# Minibinder mutations against tRNA-(Ms[2]io[6]A)-hydroxylase

The target was tRNA-(Ms[2]io[6]A)-hydroxylase from Bacteroidota, or possibly one domain of it.

Target sequence: MLGLQLPSDPRWAHAASMRMDAILTDHCWCEQKAASTAISLMIGYPELDDLVKAMSALAREEMSHFEMVHAHLMKRGLKLGNDNKDEYVARIKTFFPPGGHRMTRLVHRLLIAALIEARSCERFRLLSSVLEDEELSTFYSRLMVSEANHYTMFLQFARQYGDLKQVNALWQELLAFEAKVLLEFNRPQFIHG

Starting binder sequence: ESEIEALGRATKDMTEEQLEEMHRQFQAWRKANGRPDLFAYIQSPEFKVLHAKFVAENARRRR

Co-folded model of the target and the binder:
Amino acid sequence: MLGLQLPSDPRWAHAASMRMDAILTDHCWCEQKAASTAISLMIGYPELDDLVKAMSALAREEMSHFEMVHAHLMKRGLKLGNDNKDEYVARIKTFFPPGGHRMTRLVHRLLIAALIEARSCERFRLLSSVLEDEELSTFYSRLMVSEANHYTMFLQFARQYGDLKQVNALWQELLAFEAKVLLEFNRPQFIHG
Amino acid sequence: ESEIEALGRATKDMTEEQLEEMHRQFQAWRKANGRPDLFAYIQSPEFKVLHAKFVAENARRRR
Repeated sequence: MLGLQLPSDPRWAHAASMRMDAILTDHCWCEQKAASTAISLMIGYPELDDLVKAMSALAREEMSHFEMVHAHLMKRGLKLGNDNKDEYVARIKTFFPPGGHRMTRLVHRLLIAALIEARSCERFRLLSSVLEDEELSTFYSRLMVSEANHYTMFLQFARQYGDLKQVNALWQELLAFEAKVLLEFNRPQFIHG
Repeated sequence: ESEIEALGRATKDMTEEQLEEMHRQFQAWRKANGRPDLFAYIQSPEFKVLHAKFVAENARRRR
């Protein structure tokens, strides 16, 4: 179950598998956005030594994933292509109002990051299961491990920096909200469509 | 413990070489077993044997 309340429509995976050129472009930019998030977190909270160490390592890992996805594009004779807004992420971010105490905002950002990792892991699971291209199927299976480790790390930091009971309650509310957001999307050219 | 937590815990200390080996064994295993997913594999006896090997390798590296 990956902790998510609503599984993706399996029709997304089938449709996405027929649009891998678009999926690879979107995926490549998702990796860049993940690296940018890691960099932003360490910039915003330089006093948190463990977070800074983890986010600098994460940024390097996400850029290595970017390079791998880009290599798959080049093998197919394709250019990187243009970035598109991740509308799913934009909608998820609306769950938390702007403002508030600095450390509370960090907890909110970590919970959102954990959620994105969980959904990405679930989408990569689906791609790995439906793709006939064994190399790509294997590639997405490898990325599931990375997403699972990132998920665990983000949730662990959220629980470390926030009040454990409040964080666990917020996490359940965020999962319920995410299920509602997921129903708004049916765009198989995007990892989070 | 959720599936994603189990996957994270089982793999967090693996080296790149160990992850590559695990993935090779997973792909062969899933073909032989009706194509179950990675979450099923990490619960399998085959994975438990491989994981114990990796734990022993990592312990030797810390020395």

All structures and binding outcomes described here came from a model, and none was measured.

Variant 1. Glu20Met and Leu38Trp were made in the starting binder, the first template. Glu20, on helix 2, had grazed target Arg142, and Leu38, on helix 3, had rested against target Met144. The variant came out far behind in the prediction and was dropped. The model could not place it reliably on the target. Tryptophan may have been too bulky, but the two mutations were not separated.

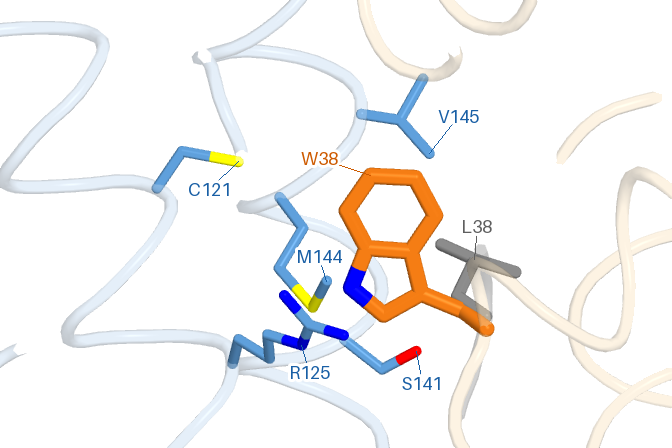
Leu38Trp, overlaid on the template's pose near target Cys121, Arg125, Ser141, Met144 and Val145, with the old side chain gray, the new one orange and target residues blue. In every panel, a dashed line is a polar contact in that particular model; only those that persist from model to model count as bonds in the text.

Variant 2. Glu3Asp was paired with Gln27Lys. Glu3, on helix 1, had lain against target Leu2 and formed a salt bridge with target Arg125, while Gln27, on helix 2, had brushed target Glu134, Thr138 and Ser141. By the model, this variant was more likely to bind, and it became the template. Asp3 lost the bridge and only skimmed target Met1 and Leu2, while binder Asp37 settled against target Arg125. Lys27 lightly touched target Glu134 and Thr138. A positive charge near that glutamate may have helped, though neither mutation could be credited alone.

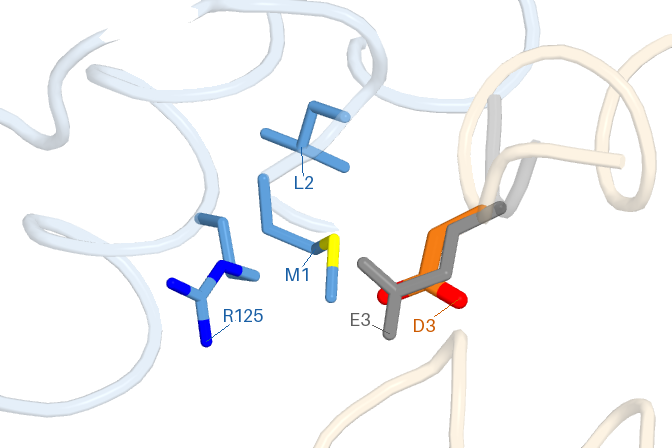
Glu3Asp beside target Met1, Leu2 and Arg125.

Variant 3. Leu38Glu put an acid in place of the leucine that had leaned on target Met144. The design was far less likely to bind, by the model, and the template stayed. No dependable bound arrangement emerged. A carboxylate was probably a poor partner for methionine, since burying a charge strips away its water with little in return.

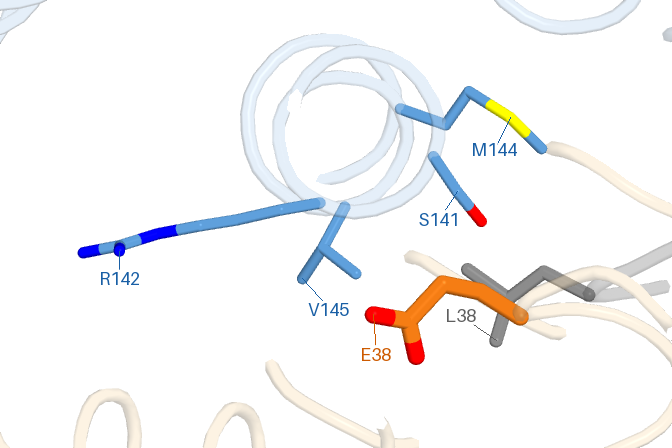
Leu38Glu with target Ser141, Arg142, Met144 and Val145.

Variant 4. Glu5Tyr and Phe26Ile changed a helix 1 residue lying against target Tyr151 and a helix 2 residue just reaching target Ser141. The prediction put the pair far behind, and neither was kept. Tyr5 contacted target Tyr151, Thr152 and Leu155 and hydrogen-bonded to target Gln156, while Ile26 still grazed the serine. Binder Met22 and His23 reached target Val145, but binder Leu7 left target Met144, and binder Arg35 lost its salt bridge to target Glu134. Those losses may have outweighed the gains, and either mutation could have caused them.

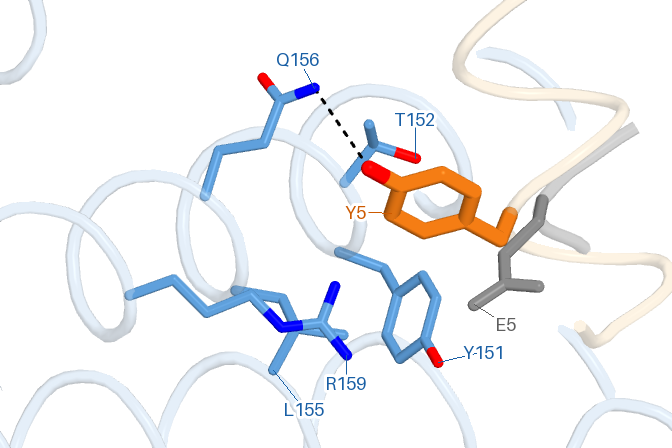
Glu5Tyr with target Tyr151, Thr152, Leu155, Gln156 and Arg159.

Variant 5. Gly8Gln added a side chain on helix 1, where glycine had made faint contact with target Ala148, Asn149 and Thr152. It came out behind in the prediction and was set aside. Gln8 pressed on target Ala148 and hydrogen-bonded to its backbone and to the other two residues. Binder Asp3 gained a bridge to target Arg125, but binder Ile4 exchanged target Ala118, Cys121 and Ala148 for Met1 and Met144. The long glutamine probably levered Ile4 out of its hydrophobic seat.

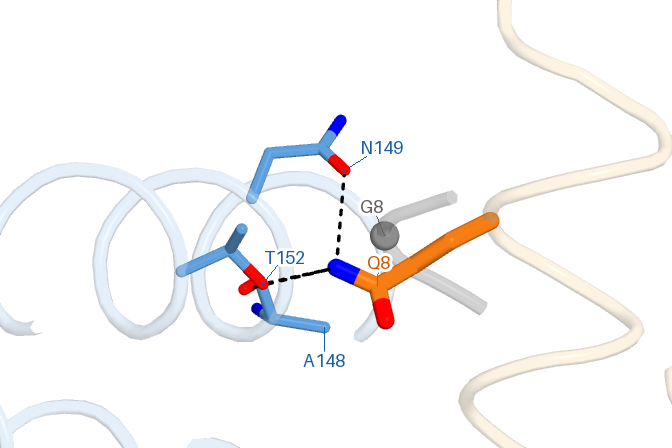
Gly8Gln facing target Ala148, Asn149 and Thr152.

Variant 6. Phe26Asp replaced the ring that had brushed target Ser141. The model rated this design far less likely to bind, so phenylalanine stayed. The binder had no convincing position on the target. So light a contact did not explain this, although the ring may have supported the binder's own helical core.

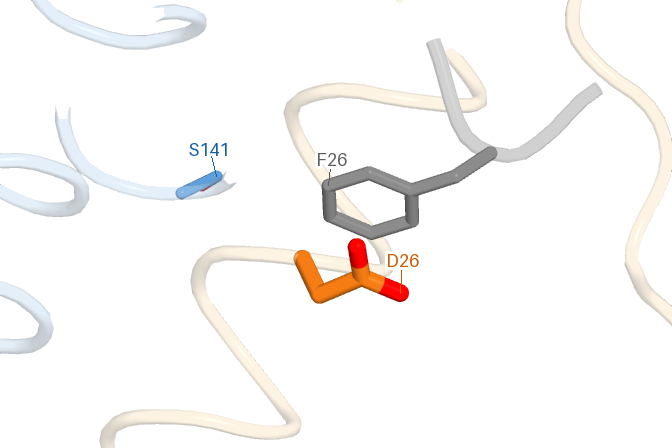
Phe26Asp, overlaid on the template's pose near target Ser141.

Variant 7. Ile4Arg came with Arg35Val. Ile4 had nestled among target Leu2, Ala118, Cys121, Ala148 and Tyr151, and Arg35, in a binder loop, had formed a salt bridge with target Glu134. The variant fell far behind in the prediction and was discarded. The model settled on no clear complex. Putting a charge in a hydrophobic pocket and removing an ion pair were both plausible causes.

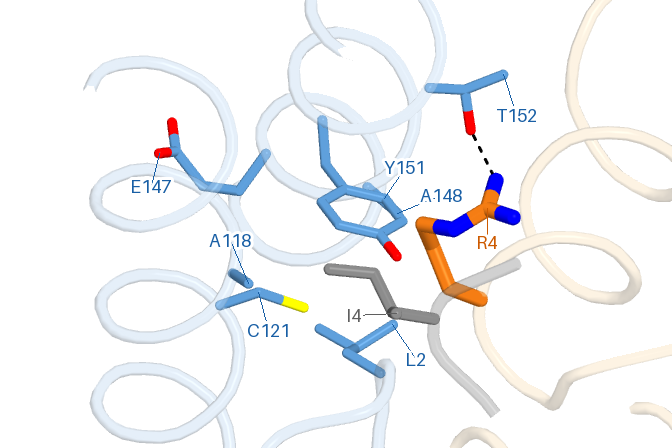
Ile4Arg among target Leu2, Ala118, Cys121, Ala148 and Tyr151.

Variant 8. Leu7Met and His23Asn were made together. Leu7, on helix 1, had covered target Met144, Val145 and Ala148, and His23, on helix 2, had lain against target Arg142. By the model, the result was less likely to bind, and the template was unchanged. Met7 kept only target Val145 and Ala148, and Asn23 merely skimmed target Thr138, Ser141 and Arg142. Binder Glu16 gained a salt bridge to target Arg142 and binder Lys27 drew closer to target Glu134 and Thr138, while binder Asp37 loosened against target Arg125. Poorer packing at either mutated position may have tipped the balance.

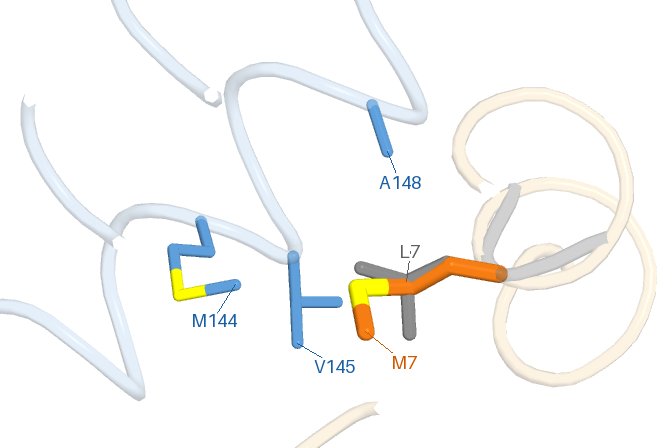
Leu7Met with target Met144, Val145 and Ala148.

Variant 9. Arg30Thr shortened a helix 2 residue that had hydrogen-bonded to target Ser137. It came out far behind in the prediction and was not carried forward. Thr30 had no lasting contact with the target, and the salt bridge to target Glu134 passed from binder Arg35 to Lys27. Arginine's reach and charge probably suited this polar patch.

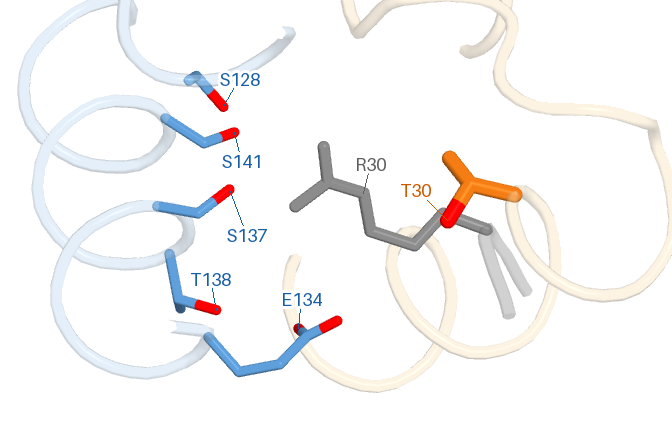
Arg30Thr near target Ser128, Glu134, Ser137, Thr138 and Ser141.

Variant 10. Leu19Lys altered a helix 2 residue that had just touched target Val145. The variant came out ahead in the prediction and became the template. Lys19 made no consistent target contact, so its own interactions did not explain the gain. However, binder Lys27 moved against target Glu134, and binder Arg30 gained a salt bridge to that glutamate and a hydrogen bond to target Ser128. Helix 2 may have shifted into a better position.

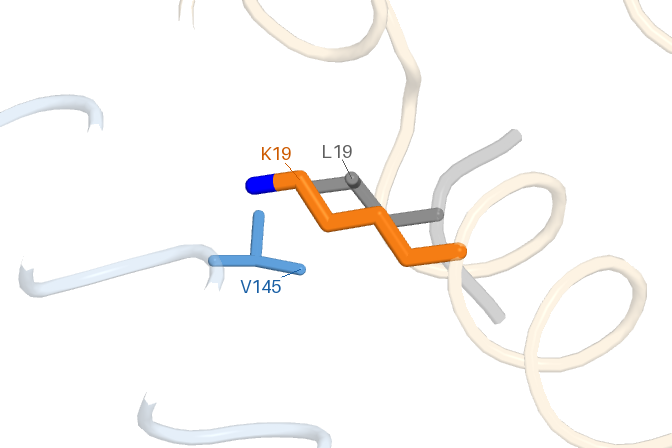
Leu19Lys near target Val145.

Variant 11. Ile4Val and Thr11Leu both changed helix 1. Ile4 had filled the pocket lined by target Leu2, Ala118, Cys121, Ala148 and Tyr151, while Thr11 had touched target Val145 and hydrogen-bonded to target Asn149. The pair left the design far less likely to bind, by the model, and was dropped. No reliable placement was found. Valine may have underfilled the pocket, and leucine lacked threonine's hydroxyl, but their effects could not be told apart.

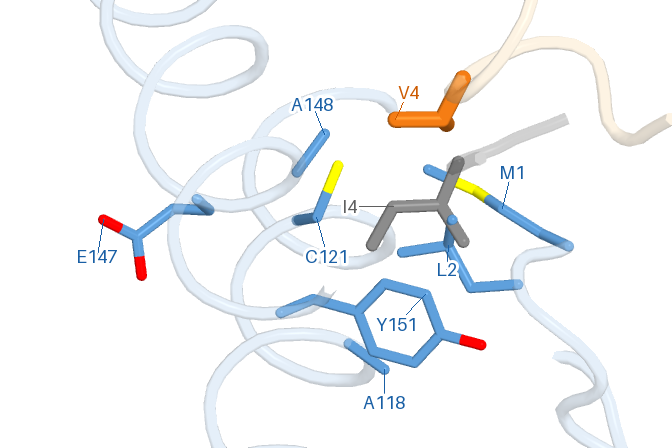
Ile4Val among target Leu2, Ala118, Cys121, Ala148 and Tyr151.

Variant 12. Asp37Tyr replaced the loop residue that had sat against target Arg125 in a salt bridge. In the prediction it finished far behind, and aspartate was retained. Tyr37 contacted target Arg125 and Ser129 without the bridge, and binder Arg30 lost its hydrogen bond to target Ser128. Aromatic contact apparently could not substitute for charge pairing.

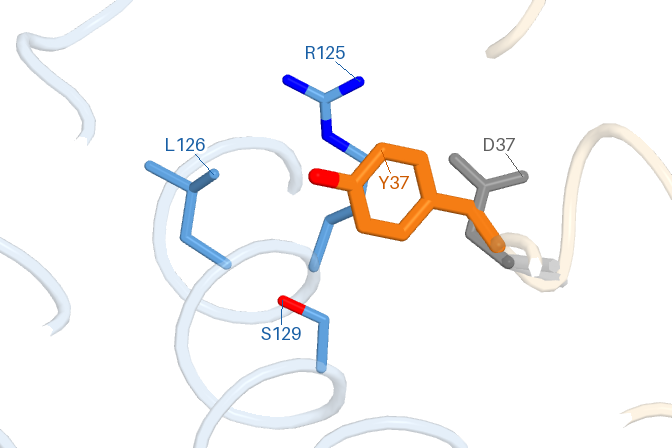
Asp37Tyr beside target Arg125, Leu126 and Ser129.

Variant 13. Gly8Ala added a methyl group where glycine, in this template, had grazed target Ala148 and Asn149. The model found the variant more likely to bind, and it became the template. Ala8 fitted against target Ala148, Asn149 and Thr152, although binder Glu20 lost a salt bridge to target Arg142. Alanine probably filled a gap too small for glutamine, and it may also have steadied the helix.

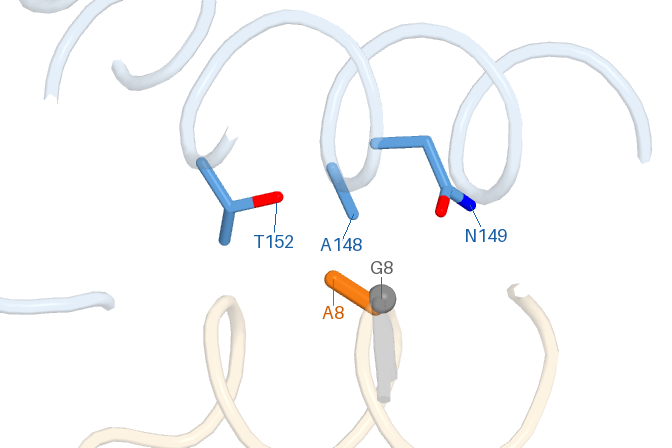
Gly8Ala facing target Ala148, Asn149 and Thr152.

Variant 14. His23Met exchanged the ring then resting on target Ser141 and Arg142 for a flexible nonpolar chain. It came out ahead in the prediction and was carried forward. Met23 kept both partners, while binder Lys19 reached target Val145 and binder Arg30 hydrogen-bonded to target Thr138. Methionine may have followed the hydrocarbon stem of target Arg142 more closely than histidine or the shorter asparagine could.

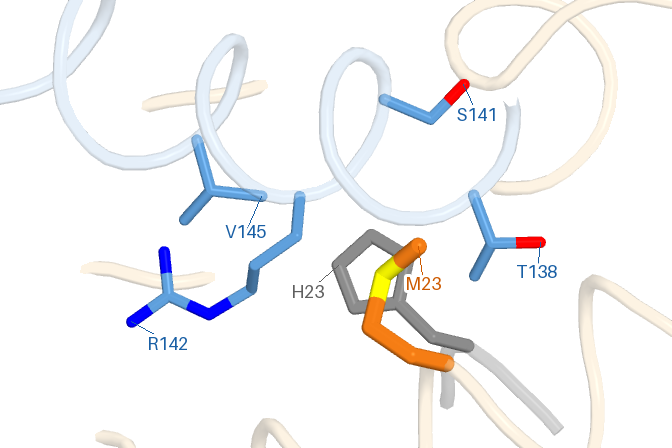
His23Met with target Thr138, Ser141, Arg142 and Val145.

Variant 15. Leu7Glu placed a charge where leucine had covered target Met144, Val145 and Ala148. By the model, the design was far less likely to bind, and it was rejected. Glu7 held no stable contact, and the contacts of binder Lys19 with target Val145 and binder Arg30 with target Thr138 disappeared. The nonpolar patch probably offered nothing to a carboxylate.

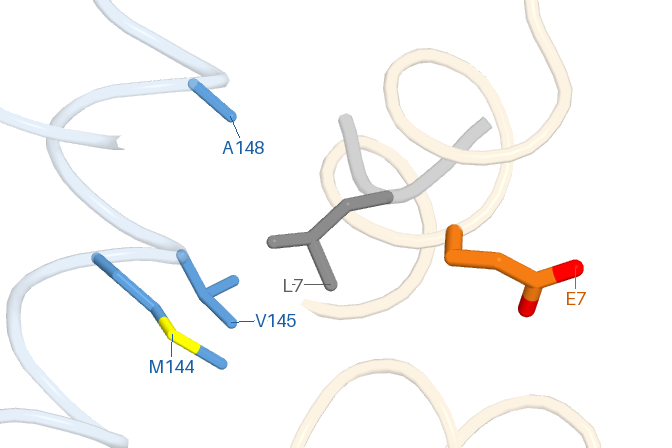
Leu7Glu with target Met144, Val145 and Ala148.

The best design was variant 14, carrying Glu3Asp, Gly8Ala, Leu19Lys, His23Met and Gln27Lys. It came out far ahead of the starting binder in the prediction, with a confidently modelled interface.

Final binder sequence: ESDIEALARATKDMTEEQKEEMMRQFKAWRKANGRPDLFAYIQSPEFKVLHAKFVAENARRRR

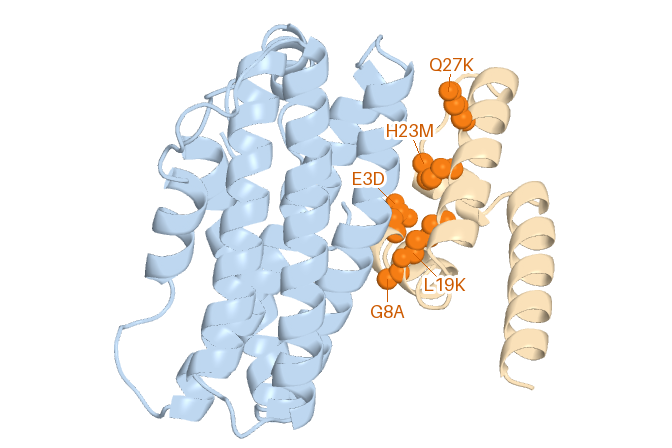
The final complex, with the target pale blue, the binder pale orange and side chains that differ from the start shown as orange spheres.

Against this target, the predictions favored a closely fitted hydrophobic center. Binder Ile4 occupied the pocket around target Ala118 and Cys121, binder Leu7, Leu38 and Phe39 surrounded target Met144, and binder Thr11 added a hydrogen bond to target Asn149. Of these, only Leu7 and Leu38 were mutated singly. The model also preferred a small alanine at binder position 8, lysine over leucine at 19, methionine at 23 and phenylalanine at 26.

Around that center, the predictions favored complementary charges, with binder Asp37 at target Arg125 and binder Lys27, Arg30 and Arg35 near target Glu134. They disfavored acids at binder positions 7, 26 and 38, a short side chain at 30, loss of the acid at 37, and new hydrogen bonds gained at the expense of hydrophobic packing.